User: My target is ribonuclease H from Tissierellia, an enzyme that cuts the RNA in RNA–DNA hybrids. Where does my 74-residue minibinder sit on it?

Target: MDKIIIYTDGACSGNQNENNKGGYGAVLIYKEHKKEIYGGEKNTTNNRMELKGCIEALKLLKRNDIPVEVYTDSAYLCNCMNQKWYEKWRKNGWKNSKKKPVENRDLWIELIKLVESFDSIKFIKVKGHSGIELNELADSLANKGIEELE

Starting binder: QEDEELYTEEQAFRIAIRALRRGRGFTRSERRALYFVAFAAMLVDFDPRESREFRRLNRLGRRVVRRLDEEEQQ

Predicted structure:
């Protein structure tokens, strides 16, 4: 029937190394009603913020019996979820092809636990900076999260 | 104003969803309000005790239950 639509985005200011600031934003939508969230974190990466935005949005939901669609411009997030990279990781102790711990293992474990708790959830890739209003709102919220760290 | 016991969040969600799936004769404004109640009840940071809108919609929920029960009898 009706579904919850989520747009998420992550952002980092400065280089992708230490001493940077990152932010995440999400918009949860049910029919004409919206809920906006954002947050910030020091010394992080864009990929961590993409995961964090999705995690925090899903954590707002008390229920898992309403269909969820997550829209993101993150190929990193979408490819793992849609190609099920995590299934191999769980079997091999969370190691990549070079036998090193998978990057962002802590956030992946948390996200996958959340995702598997939902009866129906899909991940849909959107083109970043394409003028899609809700994706731009999520980006703006991520930047707001960075700004409030200061 | 009369004191009024609020539905729990779970009750409010179920009533709103039932009304939106099965109910007839709701105005556009009433349907929008029912969607609001359903959505708010899904969120971890919703507190019905602090929402005047939820109190107003709680009365709608009781009318909705009565109407849906009557329709099922027919």
């Amino acid at each position: 029937m009706d579904k919850i639509i989520i747009y998420t985005d992550g952002a980092c200011s400065g280089n992708q190394n230490e001493n940077n600031k990152g932010g995440y934003g999400a918009v949860l939508i049910y029919k004409e009603h919206k809920k906006e969230i954002y947050g910030g974190e020091k010394n992080t990466t864009n990929n961590r913020m993409e995961l964090k935005g999705c995690i925090e949005a899903l954590k707002l939901l008390k229920r898992n019996d309403i269909p969820v669609e997550v829209y993101t411009d993150s190929a990193y997030l979408c490819n793992c979820m849609n190609q099920k990279w995590y299934e191999k990781w769980r079997k091999n102790g969370w190691k990549n092809s070079k036998k090193k711990p998978v990057e962002n293992r802590d956030l992946w474990i948390e996200l996958i636990k959340l995702v598997e708790s939902f009866d129906s959830i899909k991940f849909i890739k959107v083109k970043g900076h394409s003028g899609i209003e809700l994706n731009e709102l999520a980006d703006s919220l991520a930047n707001k999260g960075i700004e409030e760290l200061e | 104003q009369e004191d009024e016991e609020l539905y729990t969040e779970e009750q409010a969600f179920r009533i709103a969803i039932r009304a939106l799936r099965r109910g007839r004769g709701f105005t556009r404004s009433e349907r929008r309000a029912l969607y609001f109640v359903a959505f708010a009840a899904m969120l971890v940071d919703f507190d019905p005790r602090e929402s005047r809108e939820f109190r107003r919609l709680n009365r709608l929920g009781r009318r909705v239950v009565r109407r849906l029960d009557e329709e099922e009898q027919q």

Model: It is modelled against several strands, nearby loops and the end of a helix, where hydrophobic side chains lie among charged ones. Every structure, gain, loss and neutral result here is computed rather than measured.

User: The first round is p.Gln11Glu + p.Phe26Tyr + p.Val44Ile. Only Val44 steadily touches the target, lying against its Leu60 and Lys62 with a backbone hydrogen bond to that leucine. Should the variant keep, gain or lose binding?

Model: It is predicted to lose a great deal, with no reliable bound position. The larger isoleucine may crowd the backbone pairing, though the other substitutions could contribute. The starting binder remains the working design.

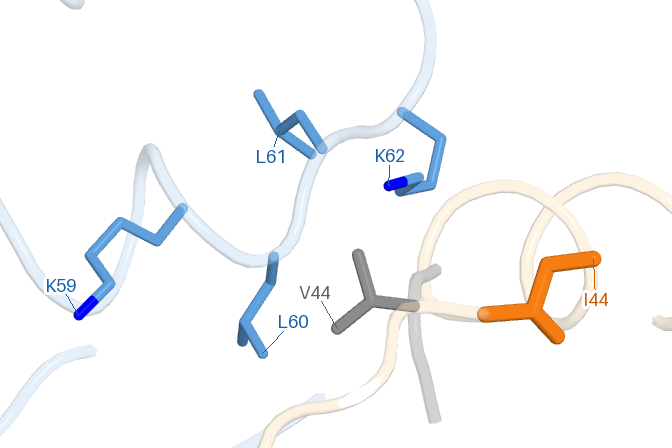
Binder p.Val44Ile, old side chain gray and new orange, with target Lys59, Leu60, Leu61 and Lys62 in blue. Here and below, any dashes link polar atoms that lie close in one sampled model; some don't hold up in repeat predictions, and the text doesn't count them.

User: Binder Phe36 rests on target His33 and shares a backbone hydrogen bond with it, while Ala38 grazes target Tyr30. How does p.Phe36Ser + p.Ala38Val stack up against the working design?

Model: Far behind in predicted binding, without a convincing complex. Serine probably cannot replace the ring against the histidine, and valine suits helices less than alanine does.

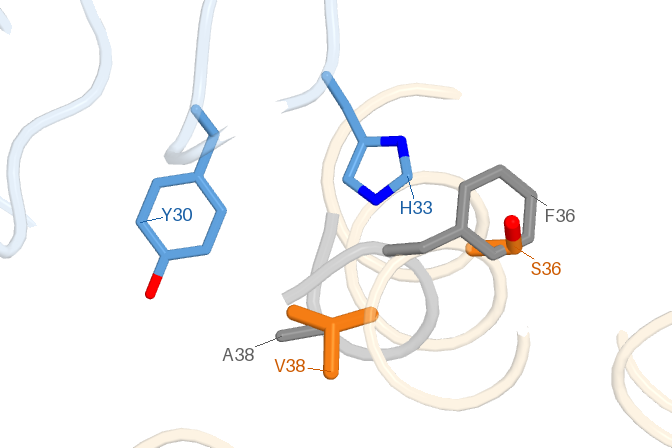
Binder p.Phe36Ser + p.Ala38Val beside target Tyr30 and His33.

User: Binder Phe13 covers target Arg63 and Ile66, Phe39 nestles among target Leu28, Tyr30 and His33 through Lys35, and Leu43 meets that same Lys35. Does p.Phe13Met + p.Phe39Leu + p.Leu43Gln reduce affinity?

Model: Yes, predicted affinity falls sharply, and the binder's placement becomes uncertain. Removing two rings and making a leucine polar likely strips away too much hydrophobic packing.

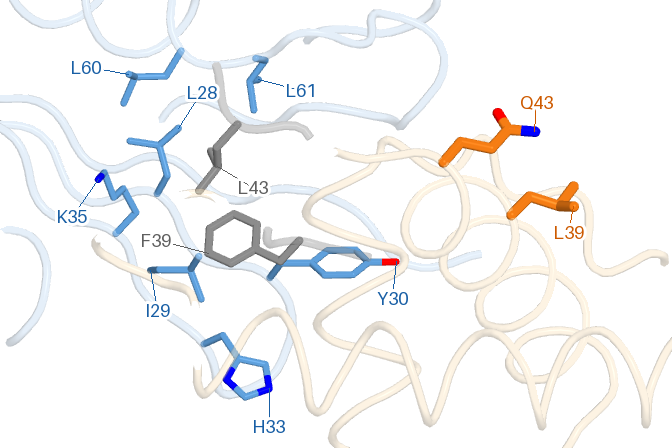
Binder p.Phe39Leu + p.Leu43Gln, overlaid on the earlier pose, with target Tyr30, His33 and Lys35.

User: Binder Arg32 lies against target Glu32 and His33, making a salt bridge and a backbone hydrogen bond respectively. Leu43 touches target Lys35. Which way, if any, would p.Arg32Tyr + p.Leu43Glu move binding?

Model: Steeply downward in the prediction, leaving no trustworthy contacts. Tyrosine gives up the charge pair, and any attraction between the new glutamate and the lysine apparently fails to compensate.

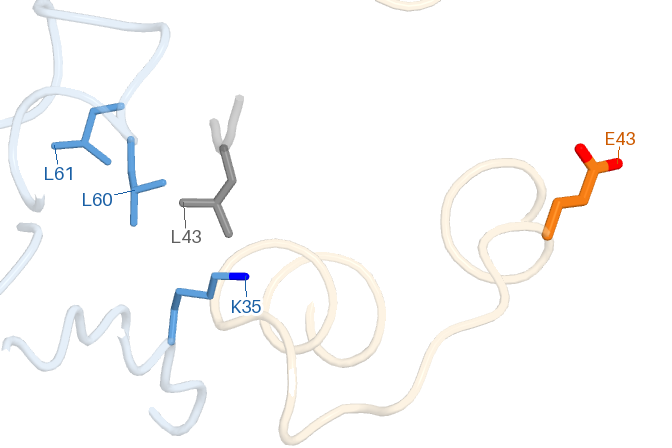
Binder p.Leu43Glu, overlaid on the earlier pose, with target Lys35, Leu60 and Leu61.

User: The binder's Phe26, Phe46 and Leu60 have no lasting target contacts. Is p.Phe26Ile + p.Phe46Tyr + p.Leu60Glu an upgrade or a downgrade?

Model: A large predicted upgrade, and all three enter the working design. Binder Tyr46 now leans on target Lys35, which loses its salt bridge to binder Asp45. A ring against lysine's hydrocarbon stem may help, but Ile26 and Glu60, still off the interface, could act through the binder's fold. The contacts do not fully explain the gain.

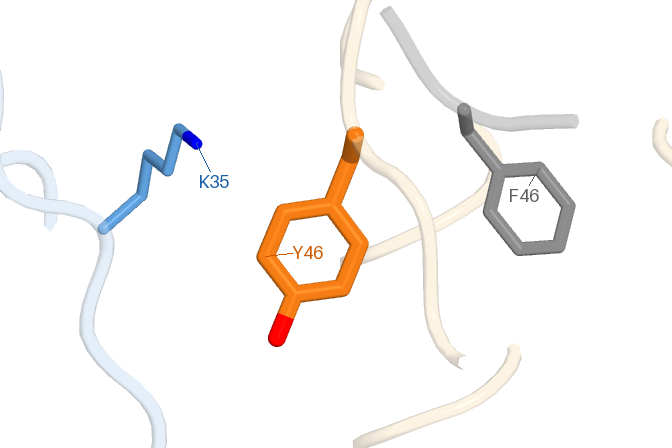
Binder p.Phe46Tyr beside target Lys35.

User: Imagine the working design with only p.Arg21Leu + p.Phe36Ser + p.Met42Asp added. Arg21 has no steady target partner, and Phe36 meets target His33. Met42 sits among target Ile4, Tyr30 and Ile66, pairing backbones with target Lys62. How would affinity compare?

Model: It is expected to be much lower, with no dependable docking. Burying aspartate among hydrophobic residues is probably costly, and the ring at 36 is lost again.

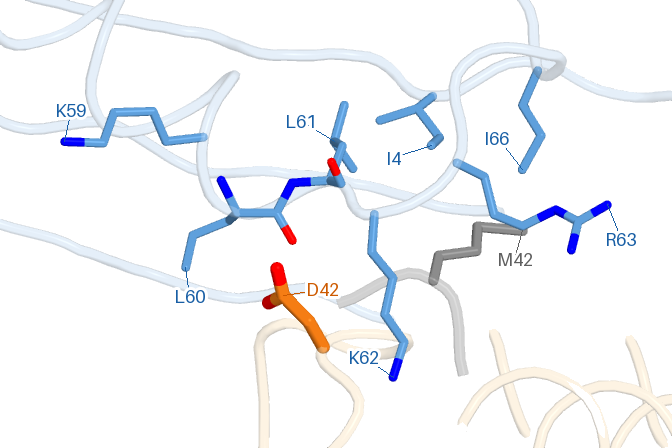
Binder p.Met42Asp, overlaid on the earlier pose, with target Ile4, Lys62 and Ile66.

User: Binder Phe39 and Met42 both touch target Tyr30 and its neighbors. Is p.Phe39Tyr + p.Met42Leu expected to keep, gain or lose binding?

Model: It is expected to lose heavily, and no clear complex emerges. An added hydroxyl and a branched chain are modest changes, suggesting that at least one position needs a precise fit.

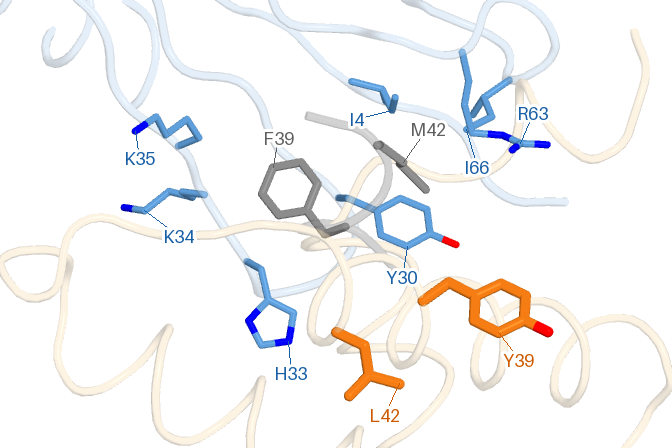
Binder p.Phe39Tyr + p.Met42Leu, overlaid on the earlier pose, with target Ile4, Tyr30, His33 and Ile66.

User: Binder Val44 contacts target Leu60 and Lys62, and Tyr46 contacts target Lys35. How does p.Val44Arg + p.Tyr46Phe stack up?

Model: Ahead in predicted binding, so it becomes the working design. Arg44 keeps valine's contacts and adds a hydrogen bond to the backbone of target Lys59. Phe46 still meets target Lys35, and binder Leu57 now reaches target His33. Arginine's long reach to the end of the target helix plausibly helps, though this round does not isolate it.

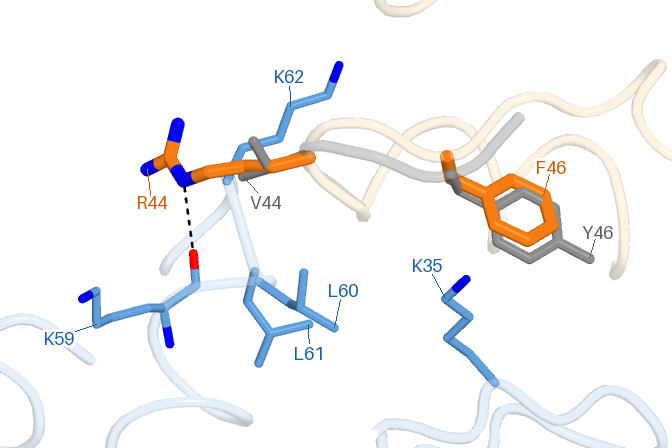
Binder p.Val44Arg + p.Tyr46Phe beside target Lys35, Lys59, Leu60 and Lys62.

User: Binder Phe36 and Phe39 share target His33, and Phe39 also spans the adjoining strands. Does p.Phe36Met + p.Phe39Val reduce affinity?

Model: Yes, the computed drop is large, and the binding position is unresolved. Neither replacement offers a flat ring, and valine is probably too short to span the strands.

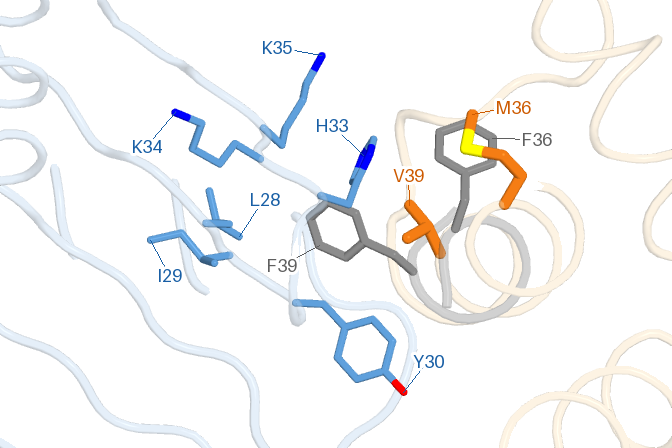
Binder p.Phe36Met + p.Phe39Val beside target Leu28, Tyr30, His33 and Lys35.

User: Binder Ala12 is off the interface, Tyr35 lies on target Tyr30 and Lys31, and Phe46 on target Lys35. Where would p.Ala12Leu + p.Tyr35Glu + p.Phe46Tyr move binding?

Model: Downward, by prediction. Glu35 loses target Tyr30 and sits near target Glu32, where like charges may repel. Binder Arg32 and Met42 also lose packing. New backbone hydrogen bonds from binder Leu43 and Tyr46 to target Lys62 apparently do not make up the difference.

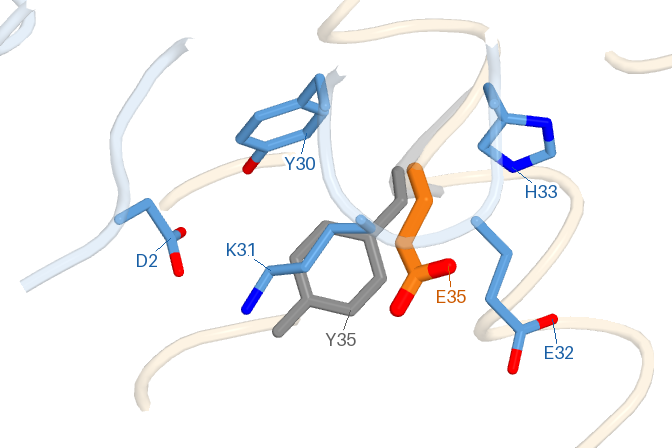
Binder p.Tyr35Glu beside target Tyr30, Lys31 and Glu32.

User: Binder Arg44 hydrogen-bonds to the backbone of target Lys59 and Leu60, while Asp3 and Leu68 make no steady contact. Is p.Asp3Glu + p.Arg44Pro + p.Leu68Tyr an upgrade or a downgrade?

Model: A severe predicted downgrade, with no credible bound arrangement. Proline lacks both the backbone amide hydrogen and arginine's donor groups, so it could break both bonds.

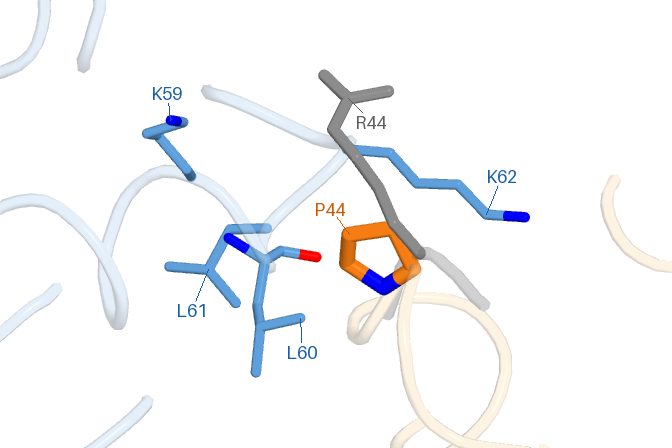
Binder p.Arg44Pro, overlaid on the earlier pose, with target Lys59 through Lys62.

User: Suppose the only changes are p.Glu9Asn + p.Ala38Tyr + p.Phe39Leu. Glu9 forms a salt bridge with target Lys62, Ala38 brushes target Tyr30, and Phe39 covers the strands. How would affinity compare?

Model: Modelled affinity is far lower, and the binder cannot be placed reliably. A lost charge pair, crowding at 38 and reduced packing at 39 are all plausible causes.

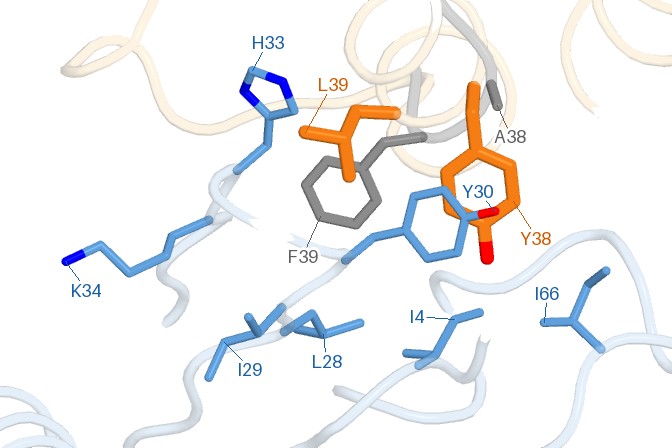
Binder p.Ala38Tyr + p.Phe39Leu, overlaid on the earlier pose, with target Ile4, Leu28, Tyr30 and His33.

User: Binder Phe13 touches target Arg63 and Ile66, Phe36 touches target His33, and Phe39 the strands. Should p.Phe13Tyr + p.Phe36Tyr + p.Phe39Trp keep, gain or lose binding?

Model: A large loss is predicted. Tyr13 adds a hydrogen bond to target Asp65, and Trp39 keeps the same neighbors. However, binder residues 32 and 36 lose their backbone hydrogen bonds with target His33, and Phe46 leaves target Lys35. The bigger rings may push the helix out of position.

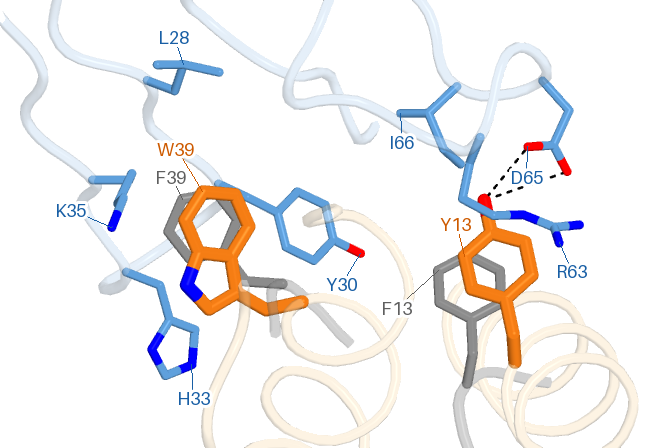
Binder p.Phe13Tyr + p.Phe39Trp beside target Tyr30, His33, Arg63 and Asp65.

User: Binder Glu10 forms a salt bridge with target Arg63, and Tyr35 rests on target Tyr30 and Lys31. How does p.Glu10Asp + p.Tyr35Glu stack up?

Model: Far behind, as modelled. Those contacts survive, and binder Arg21 gains a salt bridge with target Asp2. But Glu35 approaches target Glu32, binder Arg14 approaches target Arg63, and binder Arg32 and Phe36 lose packing against target His33. Repulsion and a looser fit likely outweigh the new bridge.

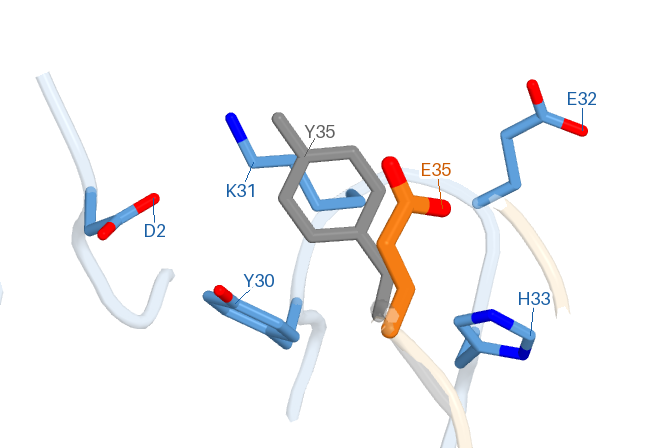
Binder p.Tyr35Glu beside target Asp2, Tyr30, Lys31 and Glu32.

User: Binder Phe13 covers target Arg63 and Ile66, while Phe36 and Leu57 meet target His33. Does p.Phe13Glu + p.Phe36Tyr + p.Leu57Gln reduce affinity?

Model: Yes, greatly in the prediction, which yields no well-defined complex. Glutamate could attract the arginine but would cover the isoleucine poorly, and more polar neighbors may not suit the histidine.

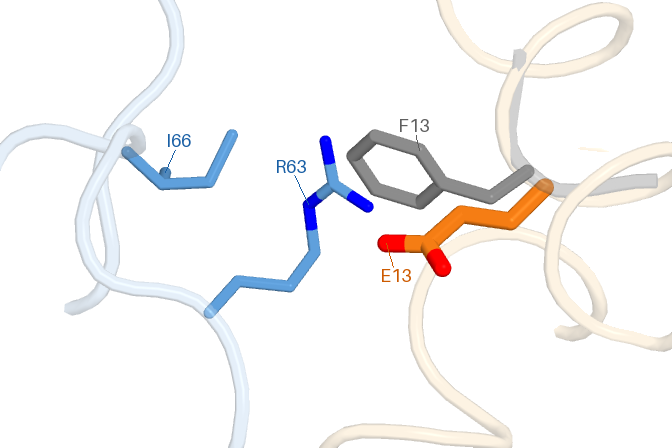
Binder p.Phe13Glu, overlaid on the earlier pose, with target Arg63 and Ile66.

User: Binder Phe46 leans on target Lys35, and binder Val65 has no regular target contact. In what direction, if any, would p.Phe46Tyr + p.Val65Ile move binding?

Model: Predicted binding stays about level, so the working design is unchanged. Tyr46 keeps the lysine contact, binder Asp45 gains a backbone hydrogen bond there, and binder Leu57 leaves target His33. Either ring seems acceptable at 46, which hints that Arg44 drove the gain when it arrived with Phe46.

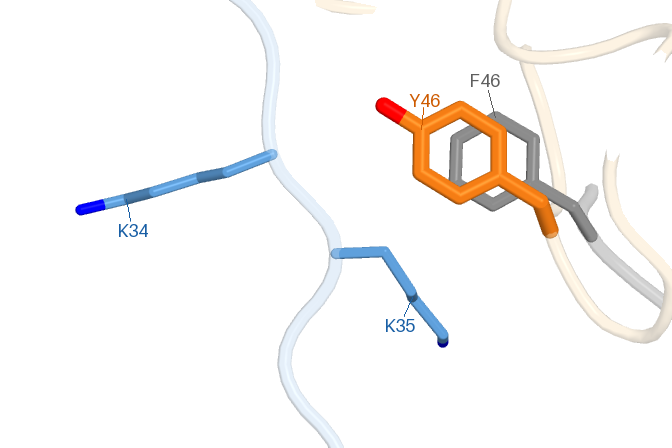
Binder p.Phe46Tyr beside target Lys34 and Lys35.

User: Picture just p.Phe13Met + p.Phe39Trp, replacing the ring on target Arg63 and Ile66 and the ring across the strands. How would affinity compare?

Model: Computed affinity is much lower. Met13 loses target Ile66, and Trp39 gains target Ile4 at the expense of Ile29, Lys34 and Lys35. Binder Phe46 and Leu57 lose their contacts too, suggesting a shifted fit.

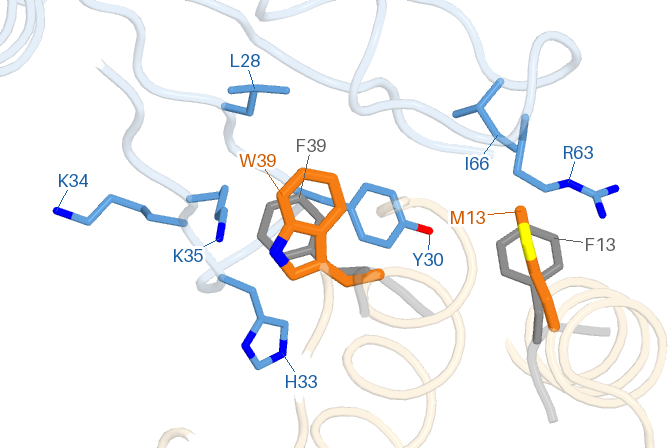
Binder p.Phe13Met + p.Phe39Trp beside target Tyr30, Lys35, Arg63 and Ile66.

User: Binder Ala38 skims target Tyr30, next to Phe39 on the strands. Is p.Ala38Asn + p.Phe39Pro an upgrade or a downgrade?

Model: A major predicted downgrade, with the interface left uncertain. Proline removes the ring and probably distorts the helix, which asparagine also supports poorly.

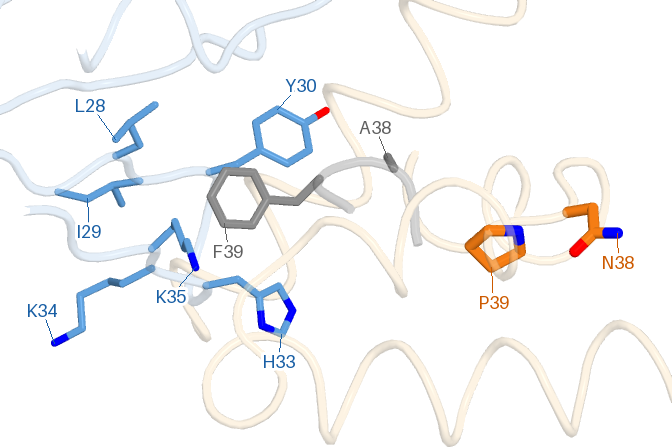
Binder p.Ala38Asn + p.Phe39Pro, overlaid on the earlier pose, with target Leu28, Tyr30 and His33.

User: Binder Ile17 just reaches target Tyr30, Phe36 meets target His33, and Met42 lies among target Ile4, Tyr30 and Ile66. Should p.Ile17Leu + p.Phe36His + p.Met42Phe keep, gain or lose binding?

Model: It is predicted to lose substantially, without a settled binding position. Rigid phenylalanine may not fit where flexible methionine does, and histidine offers a smaller, more polar ring.

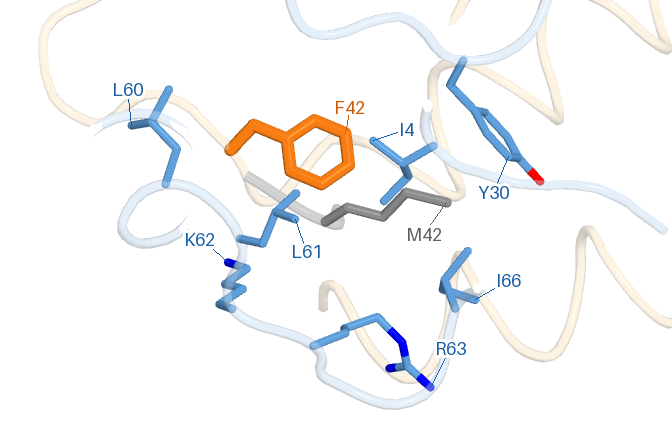
Binder p.Met42Phe, overlaid on the earlier pose, with target Ile4, Tyr30 and Ile66.

User: Which design comes out best, and what does this target want?

Model: The best carries p.Phe26Ile + p.Val44Arg + p.Leu60Glu, with position 46 back to phenylalanine. Its interface is confidently modelled, and its predicted binding is far better than the starting binder's.

Final binder: QEDEELYTEEQAFRIAIRALRRGRGITRSERRALYFVAFAAMLRDFDPRESREFRRLNREGRRVVRRLDEEEQQ

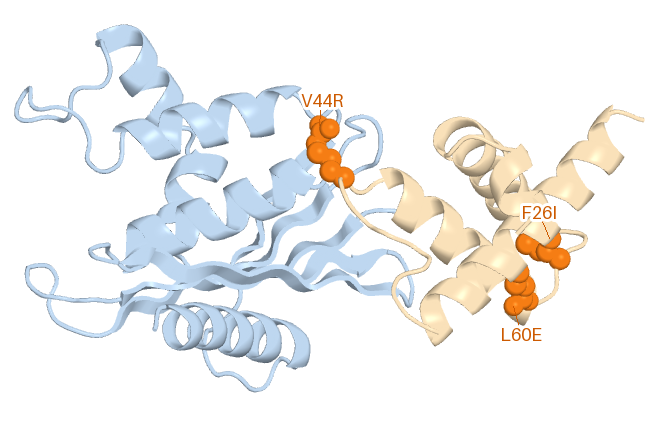
The final complex, target pale blue and binder pale orange, with side chains that differ from the start as orange spheres.

The predictions favor a closely fitted hydrophobic center: binder Phe39 across the strands, Phe36 on target His33, Tyr35 on target Tyr30 and Lys31, flexible Met42 among target Ile4, Tyr30 and Ile66, and Phe13 over target Arg63 and Ile66.

Around it, the favored design pairs binder Glu9, Glu10 and Arg32 with target Lys62, Arg63 and Glu32 respectively. Its loop offers Arg44 to the backbone of target Lys59 and Leu60, and sets Leu43 and a phenylalanine or tyrosine at 46 against target Lys35.

The predictions disfavor shrinking or enlarging the central side chains, acidic residues at binder positions 13, 35, 42 or 43, and proline at 39 or 44. Because every round combines substitutions, each single-position preference remains an inference.